Scientist: A loop lysine sits beside a stretch of helix in this site on elongation factor Ts, from the Patescibacteria group. The target sequence is: MATIDQIKELREATGISISECKKALEEAEGNSEKARELLKKWGKEVAEKKQAREVGEGVVASYLHSTGKLGALVDVRCETDFVARSPEFKVLCHELALQVASMNPQNTEEFLSQPYVKDPSYQVRDLVNTYIARLGENIVVKQFSRLEI

The starting 64-residue minibinder is: QKIFTKKEIRALALKIGKLWAKIQAKKQGIKVKDIPKKDFRKVVRAMISIYTSERARLIKLRNQ

Modelled complex:
């Protein structure tokens, strides 16, 4: 039986609705690791259905570390201006910029395949897929840059 | 968004350092144990700095 604390923790980690987090935990028989795998699988299924959609909107997100010696920019695209302006999309984009700053990926394929540092059971692509599922739009990481001195 | 405690940030930074070391070892064609310890420590210190700043940012946002 899924506990309220398990559901809240999973929602905080994934951003997915309480209803879907509860469903995943129930199907996983209270096993948080299996529930995370189920949510990853479901997000991938939704993202595959949307992957051909044209992405004409988006933002350039940044992270500049307080030392002034490390910065990252990430070009993240979505389908509509409404989603591009949403708080949820901004959270994703900040997390992606922070991941670039933290793990120094050399290209987009490496980046998407990296373990997500805040929850290494997910790859970065799995994080993106959860937001595609939640926001109902295709989302693409087009490019990024990282500078360090 | 979760606000990590200082203890959790240290644990996170060590996790990131280990992930970084595995990736570097693979890129260089060497074993993880052969990654210079000074490079590992430098990465861990940088991650503590980054996620301490991130903690401060999230606390400030929560208090708005």

How do they meet?

Colleague: Binder helix 1 lies along the target loop carrying that lysine, K118, while helix 2 crosses target H65, H94 and S102. All structures and outcomes here are computed, not measured.

Scientist: Binder L19, in helix 1, rests against target P115 and P120. What does L19A do to binding strength?

Colleague: Predicted strength increases, making this variant the incumbent, the design we build on. A19 only grazes P115, but binder L12 gains target P120, and binder I16 gains target M103 and P115. Three hydrogen bonds disappear elsewhere, so the benefit may come from helix 1 settling closer.

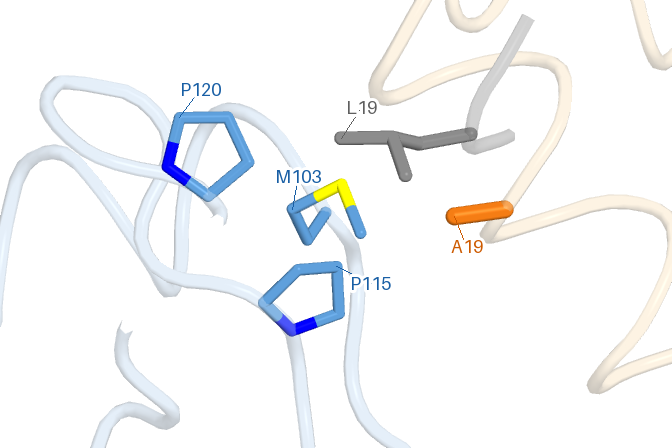
L19A near target M103, P115 and P120, with the old side chain gray, the new one orange and target residues blue. Each close-up shows one of several predicted models, with close polar atoms joined by dashes; the text goes by what most predictions agree on, which may be fewer bonds.

Scientist: Binder I16, in helix 1, now touches target M103, P115, V117 and P120. Would I16F make the complex more or less stable?

Colleague: Far less stable, by prediction. Phenylalanine keeps those partners and adds target Y116, but its ring may be too bulky to seat well against the loop.

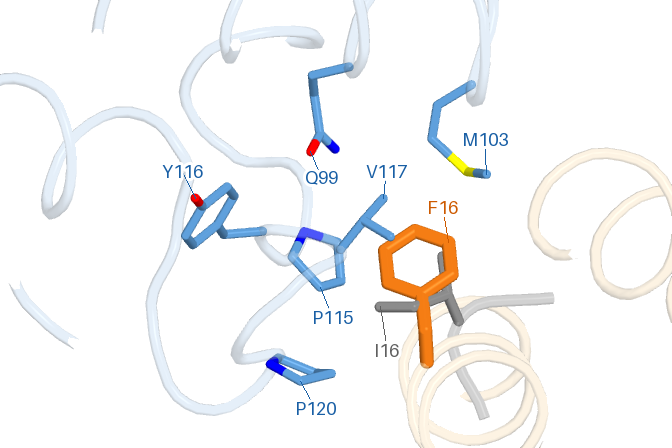
I16F among target M103, P115, Y116, V117 and P120.

Scientist: Binder S53, in helix 2, skims target Y63, H65 and S66. Is S53M expected to enhance or reduce affinity?

Colleague: It is expected to reduce it. Methionine lies against all three, but this fairly polar patch may prefer a small hydroxyl to a long, greasy chain.

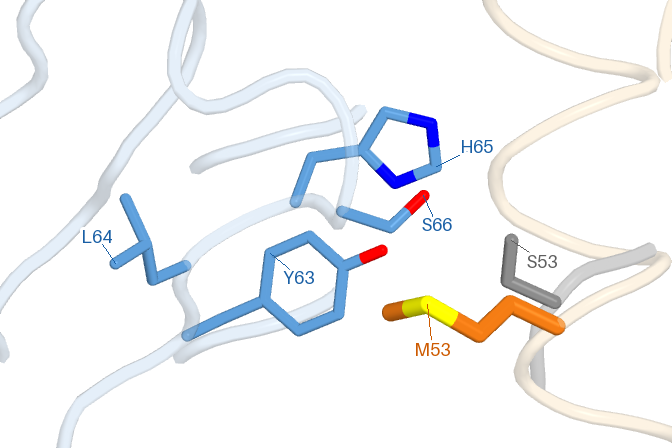
S53M beside target Y63, H65 and S66.

Scientist: Binder M47, in helix 2, contacts target S102, M103 and V117. Is M47Y likely to hurt the interaction?

Colleague: Yes, the predicted loss is large. Tyrosine hydrogen-bonds to the V117 backbone but leaves S102 and M103, and binder E54 loses its salt bridge to target K118. A rigid ring probably cannot follow this surface as methionine does.

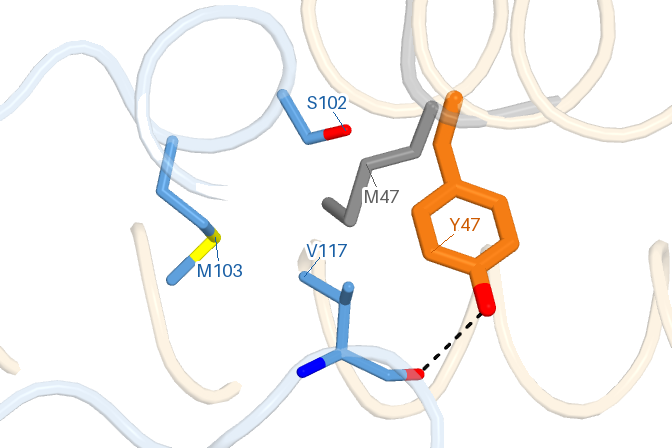
M47Y with target S102, M103 and V117.

Scientist: Binder S49, in helix 2, hydrogen-bonds to target H65. How does S49T affect binding strength?

Colleague: Computed strength decreases. Threonine touches H65 without the bond, binder I50 loses that histidine, and binder E54 loses its bridge to target K118. The added methyl may nudge the helix out of place.

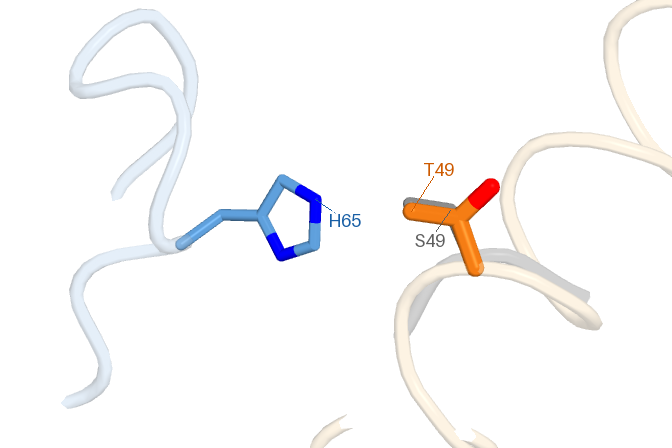
S49T next to target H65.

Scientist: Binder E54, in helix 2, bridges to target K118, hydrogen-bonds to H94 and touches L98, but lies near the like-charged E95. With E54R, is the complex more or less stable?

Colleague: Much less stable, as modelled. No reliable pose emerges, so the new contacts are unknown. Plausibly, a positive charge beside K118 costs more than escaping the repulsion from E95 saves.

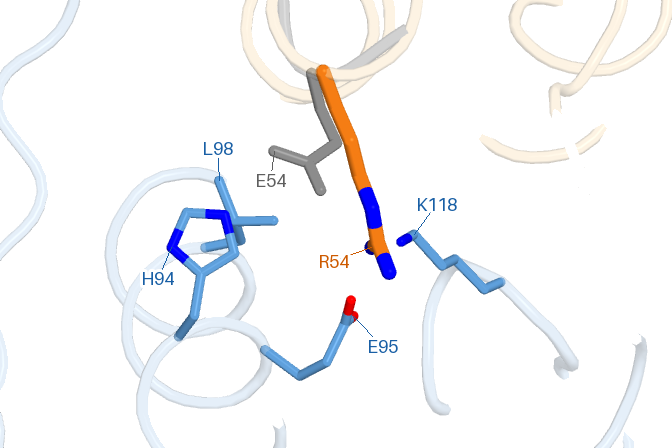
E54R laid onto the incumbent's pose, with target H94, E95, L98 and K118.

Scientist: Back in helix 1, binder A19 just brushes target P115. Should A19V raise or lower affinity?

Colleague: It is expected to lower it sharply. Valine reaches target P115 and P120, as leucine does, and the contacts that binder L12 and I16 gain with alanine vanish. Both larger residues seem to prop the helix away from the loop.

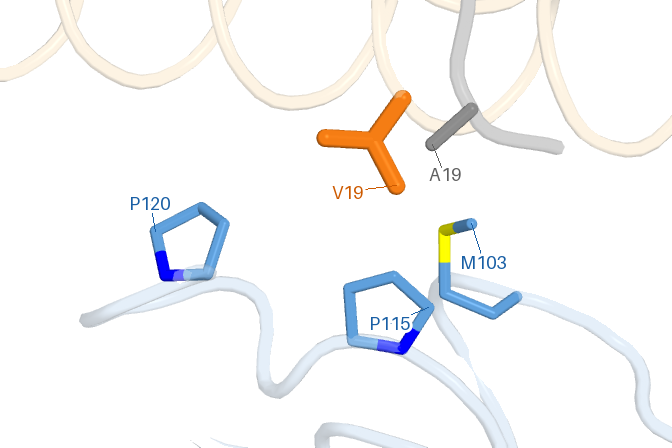
A19V facing target M103, P115 and P120.

Scientist: Binder I16 still sits among target M103, P115, V117 and P120. Would I16V harm the interaction?

Colleague: No, it is predicted to help, and it joins L19A in the incumbent. Valine keeps the same partners, so the contacts don't explain the gain. Taken with phenylalanine's result, it suggests that space here is tight.

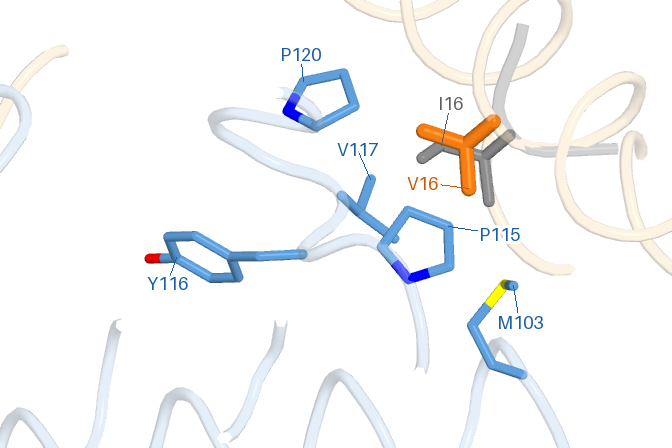
I16V amid target M103, P115, V117 and P120.

Scientist: Binder W20, in helix 1, leans on target M103. What is the impact of W20V on binding strength?

Colleague: Predicted strength is essentially unaffected, so W20 stays. Valine still reaches M103, and gains at binder Q1, L12 and M47 may offset losses at binder V16. The large ring appears dispensable.

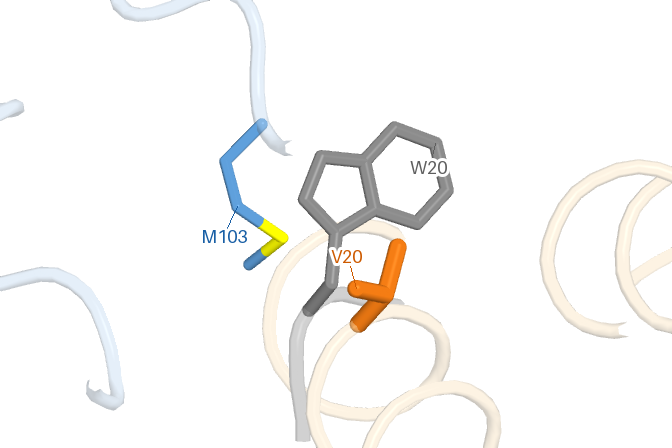
W20V beside target M103.

Scientist: Binder L12, in helix 1, lies against target P120. Does L12R leave the complex more or less stable?

Colleague: Far less stable in the prediction. Arginine contacts target K118 and hydrogen-bonds to its backbone, while binder V16 loses target P115 and P120, and binder K42 loses a salt bridge to target E148. A long cation probably suits this spot between proline and lysine poorly.

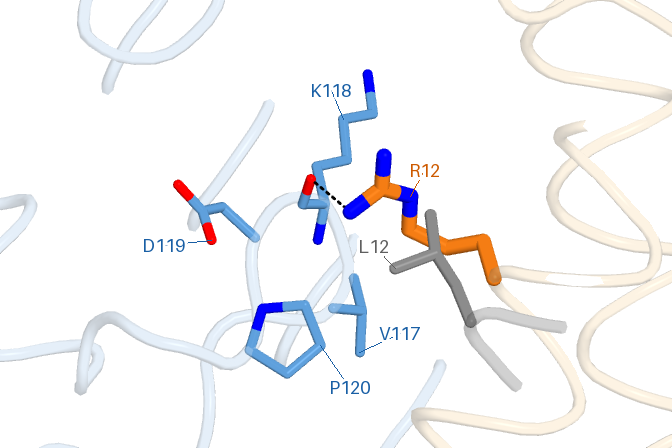
L12R along target V117, K118, D119 and P120.

Scientist: Binder K27, in helix 1, forms a salt bridge with target E110. Is K27N affinity-enhancing or affinity-reducing?

Colleague: It is expected to be neither, and K27 stays. Asparagine hardly reaches E110. The bridge may be worth little, as is common when water competes for the charges.

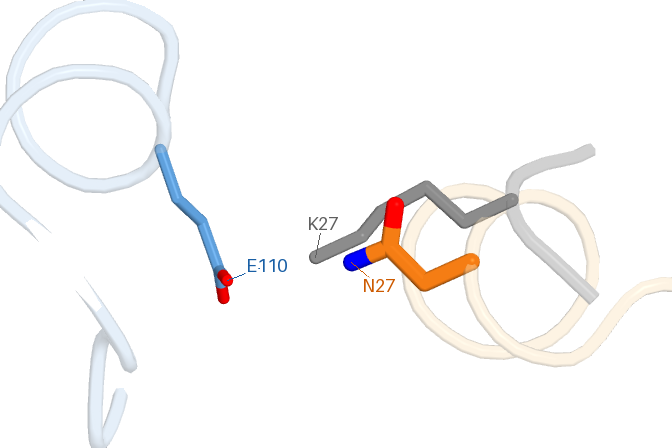
K27N opposite target E110.

Scientist: Binder S49 still has its hydrogen bond to target H65. Is S49N likely to weaken the interaction?

Colleague: No, the modelled interaction stays about the same, and serine is kept. Asparagine only grazes H65, and binder I50 loses that contact too. Since threonine also gives up the bond, that loss alone is unlikely to explain its penalty; its branched shape may matter more.

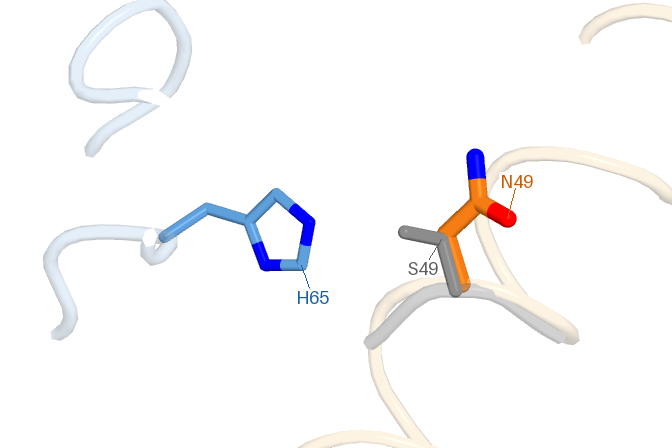
S49N near target H65.

Scientist: Binder A46, in helix 2, makes only glancing contact with target S102. What happens to binding strength with A46L?

Colleague: Predicted strength increases, and the incumbent takes on this substitution. Leucine reaches target L70, probably filling hydrophobic space that alanine leaves open. Contacts shift elsewhere too: binder V16 loses several, while binder Q1, L12 and I23 gain target V91, K118 and P115, respectively.

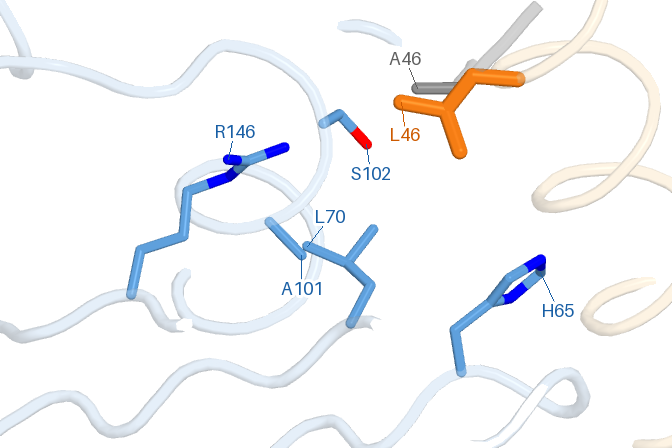
A46L among target H65, L70, A101, S102 and R146.

Scientist: Binder E54 now nestles against target H94, L98 and K118, with its hydrogen bond and salt bridge intact. Would E54Y stabilize or destabilize the complex?

Colleague: It is predicted to destabilize it greatly. Tyrosine retains only contact with K118, without the bridge, and binder R57 also loses its hydrogen bond to target H94. A neutral ring apparently cannot replace the carboxylate linking H94 and K118.

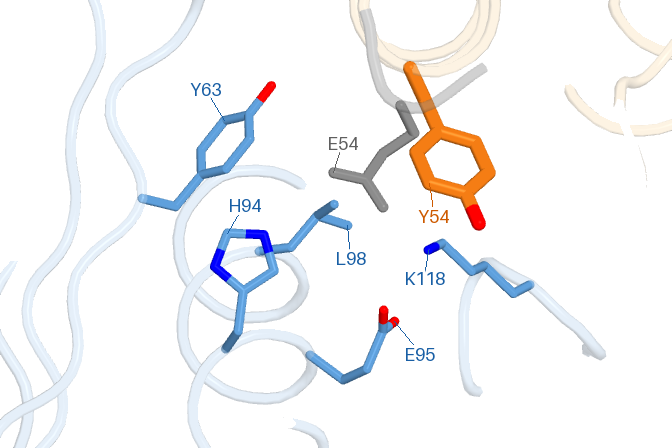
E54Y with target Y63, H94, E95, L98 and K118.

Scientist: Binder Q1, in the N-terminal loop, touches target V91 and hydrogen-bonds to E95. Is Q1N expected to improve or reduce affinity?

Colleague: Neither, by prediction, so Q1 remains. The shorter asparagine loses the bond and scarcely meets V91, suggesting that this end of the chain contributes little.

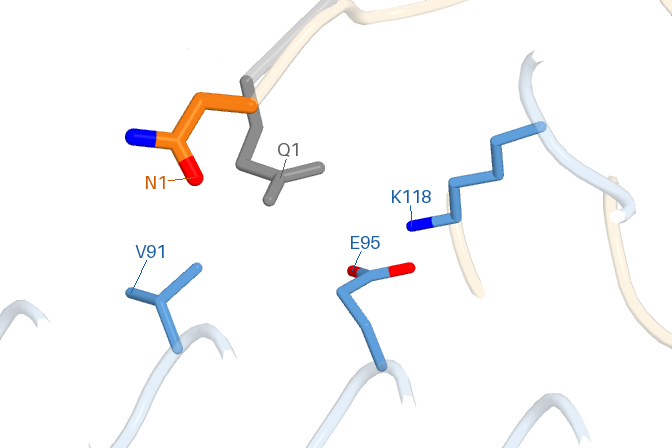
Q1N near target V91, E95 and K118.

Scientist: Binder I23, in helix 1, rests on target P115. Does I23Y hurt the interaction?

Colleague: No, the computed interaction is about the same, and I23 stays. Tyrosine lies against target E110 and hydrogen-bonds to it, while binder K27 loses its bridge there. That looks like an even trade.

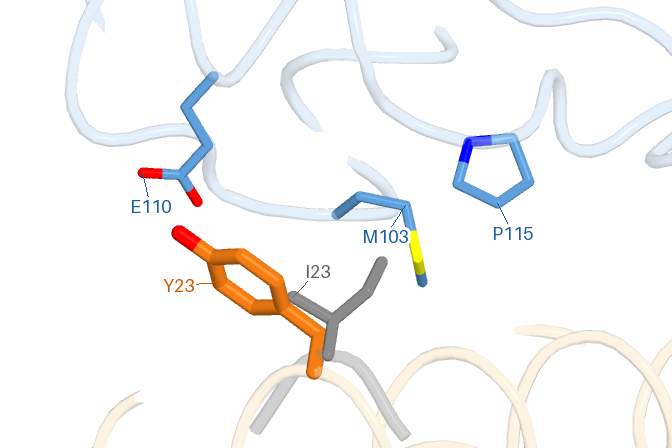
I23Y beside target M103, E110 and P115.

Scientist: Binder E54 still links target H94 and K118 while touching L98. How does E54M change binding strength?

Colleague: Predicted strength falls steeply. Methionine keeps contact with L98 and K118 but makes neither polar link, and binder R57 again loses its bond to target H94. With arginine and tyrosine also faring badly, the carboxylate itself is probably what counts.

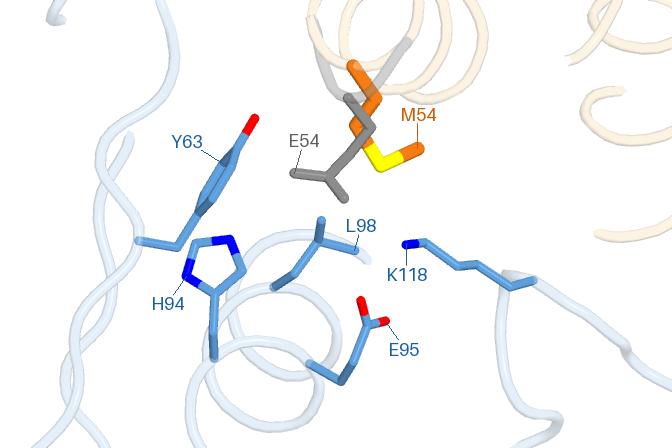
E54M amid target Y63, H94, E95, L98 and K118.

Scientist: Which variant is best overall?

Colleague: L19A/I16V/A46L, which is predicted to be far better than the start and has a confidently modelled interface. Its sequence is: QKIFTKKEIRALALKVGKAWAKIQAKKQGIKVKDIPKKDFRKVVRLMISIYTSERARLIKLRNQ

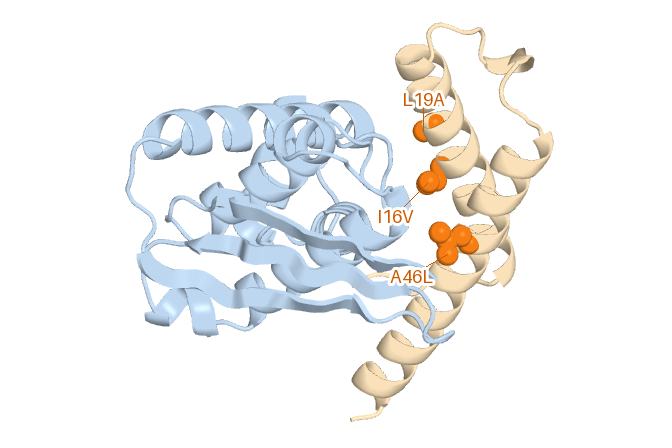
The whole complex, with the target pale blue, the binder pale orange and the L19A/I16V/A46L side chains as orange spheres.

Scientist: So what does this target want from a binder?

Colleague: On binder helix 2, the predictions favor glutamate at 54 to link target H94 and K118, leucine at 46 to reach target L70, and flexible methionine at 47. Small polar residues suit 49 and 53, beside target H65 and S66. On helix 1, they favor compact nonpolar side chains against the target loop from P115 to P120: alanine at 19 and valine at 16, with leucine at 12. Binder positions 1, 20, 23 and 27 each tolerate the one substitution tried.

The predictions argue against extra bulk at binder 16, 19 and 53, tyrosine at 47, threonine at 49, arginine at 12 and giving up the carboxylate at 54. A new contact or hydrogen bond is no guarantee of a gain, so each substitution is best judged by how the whole interface fits around it.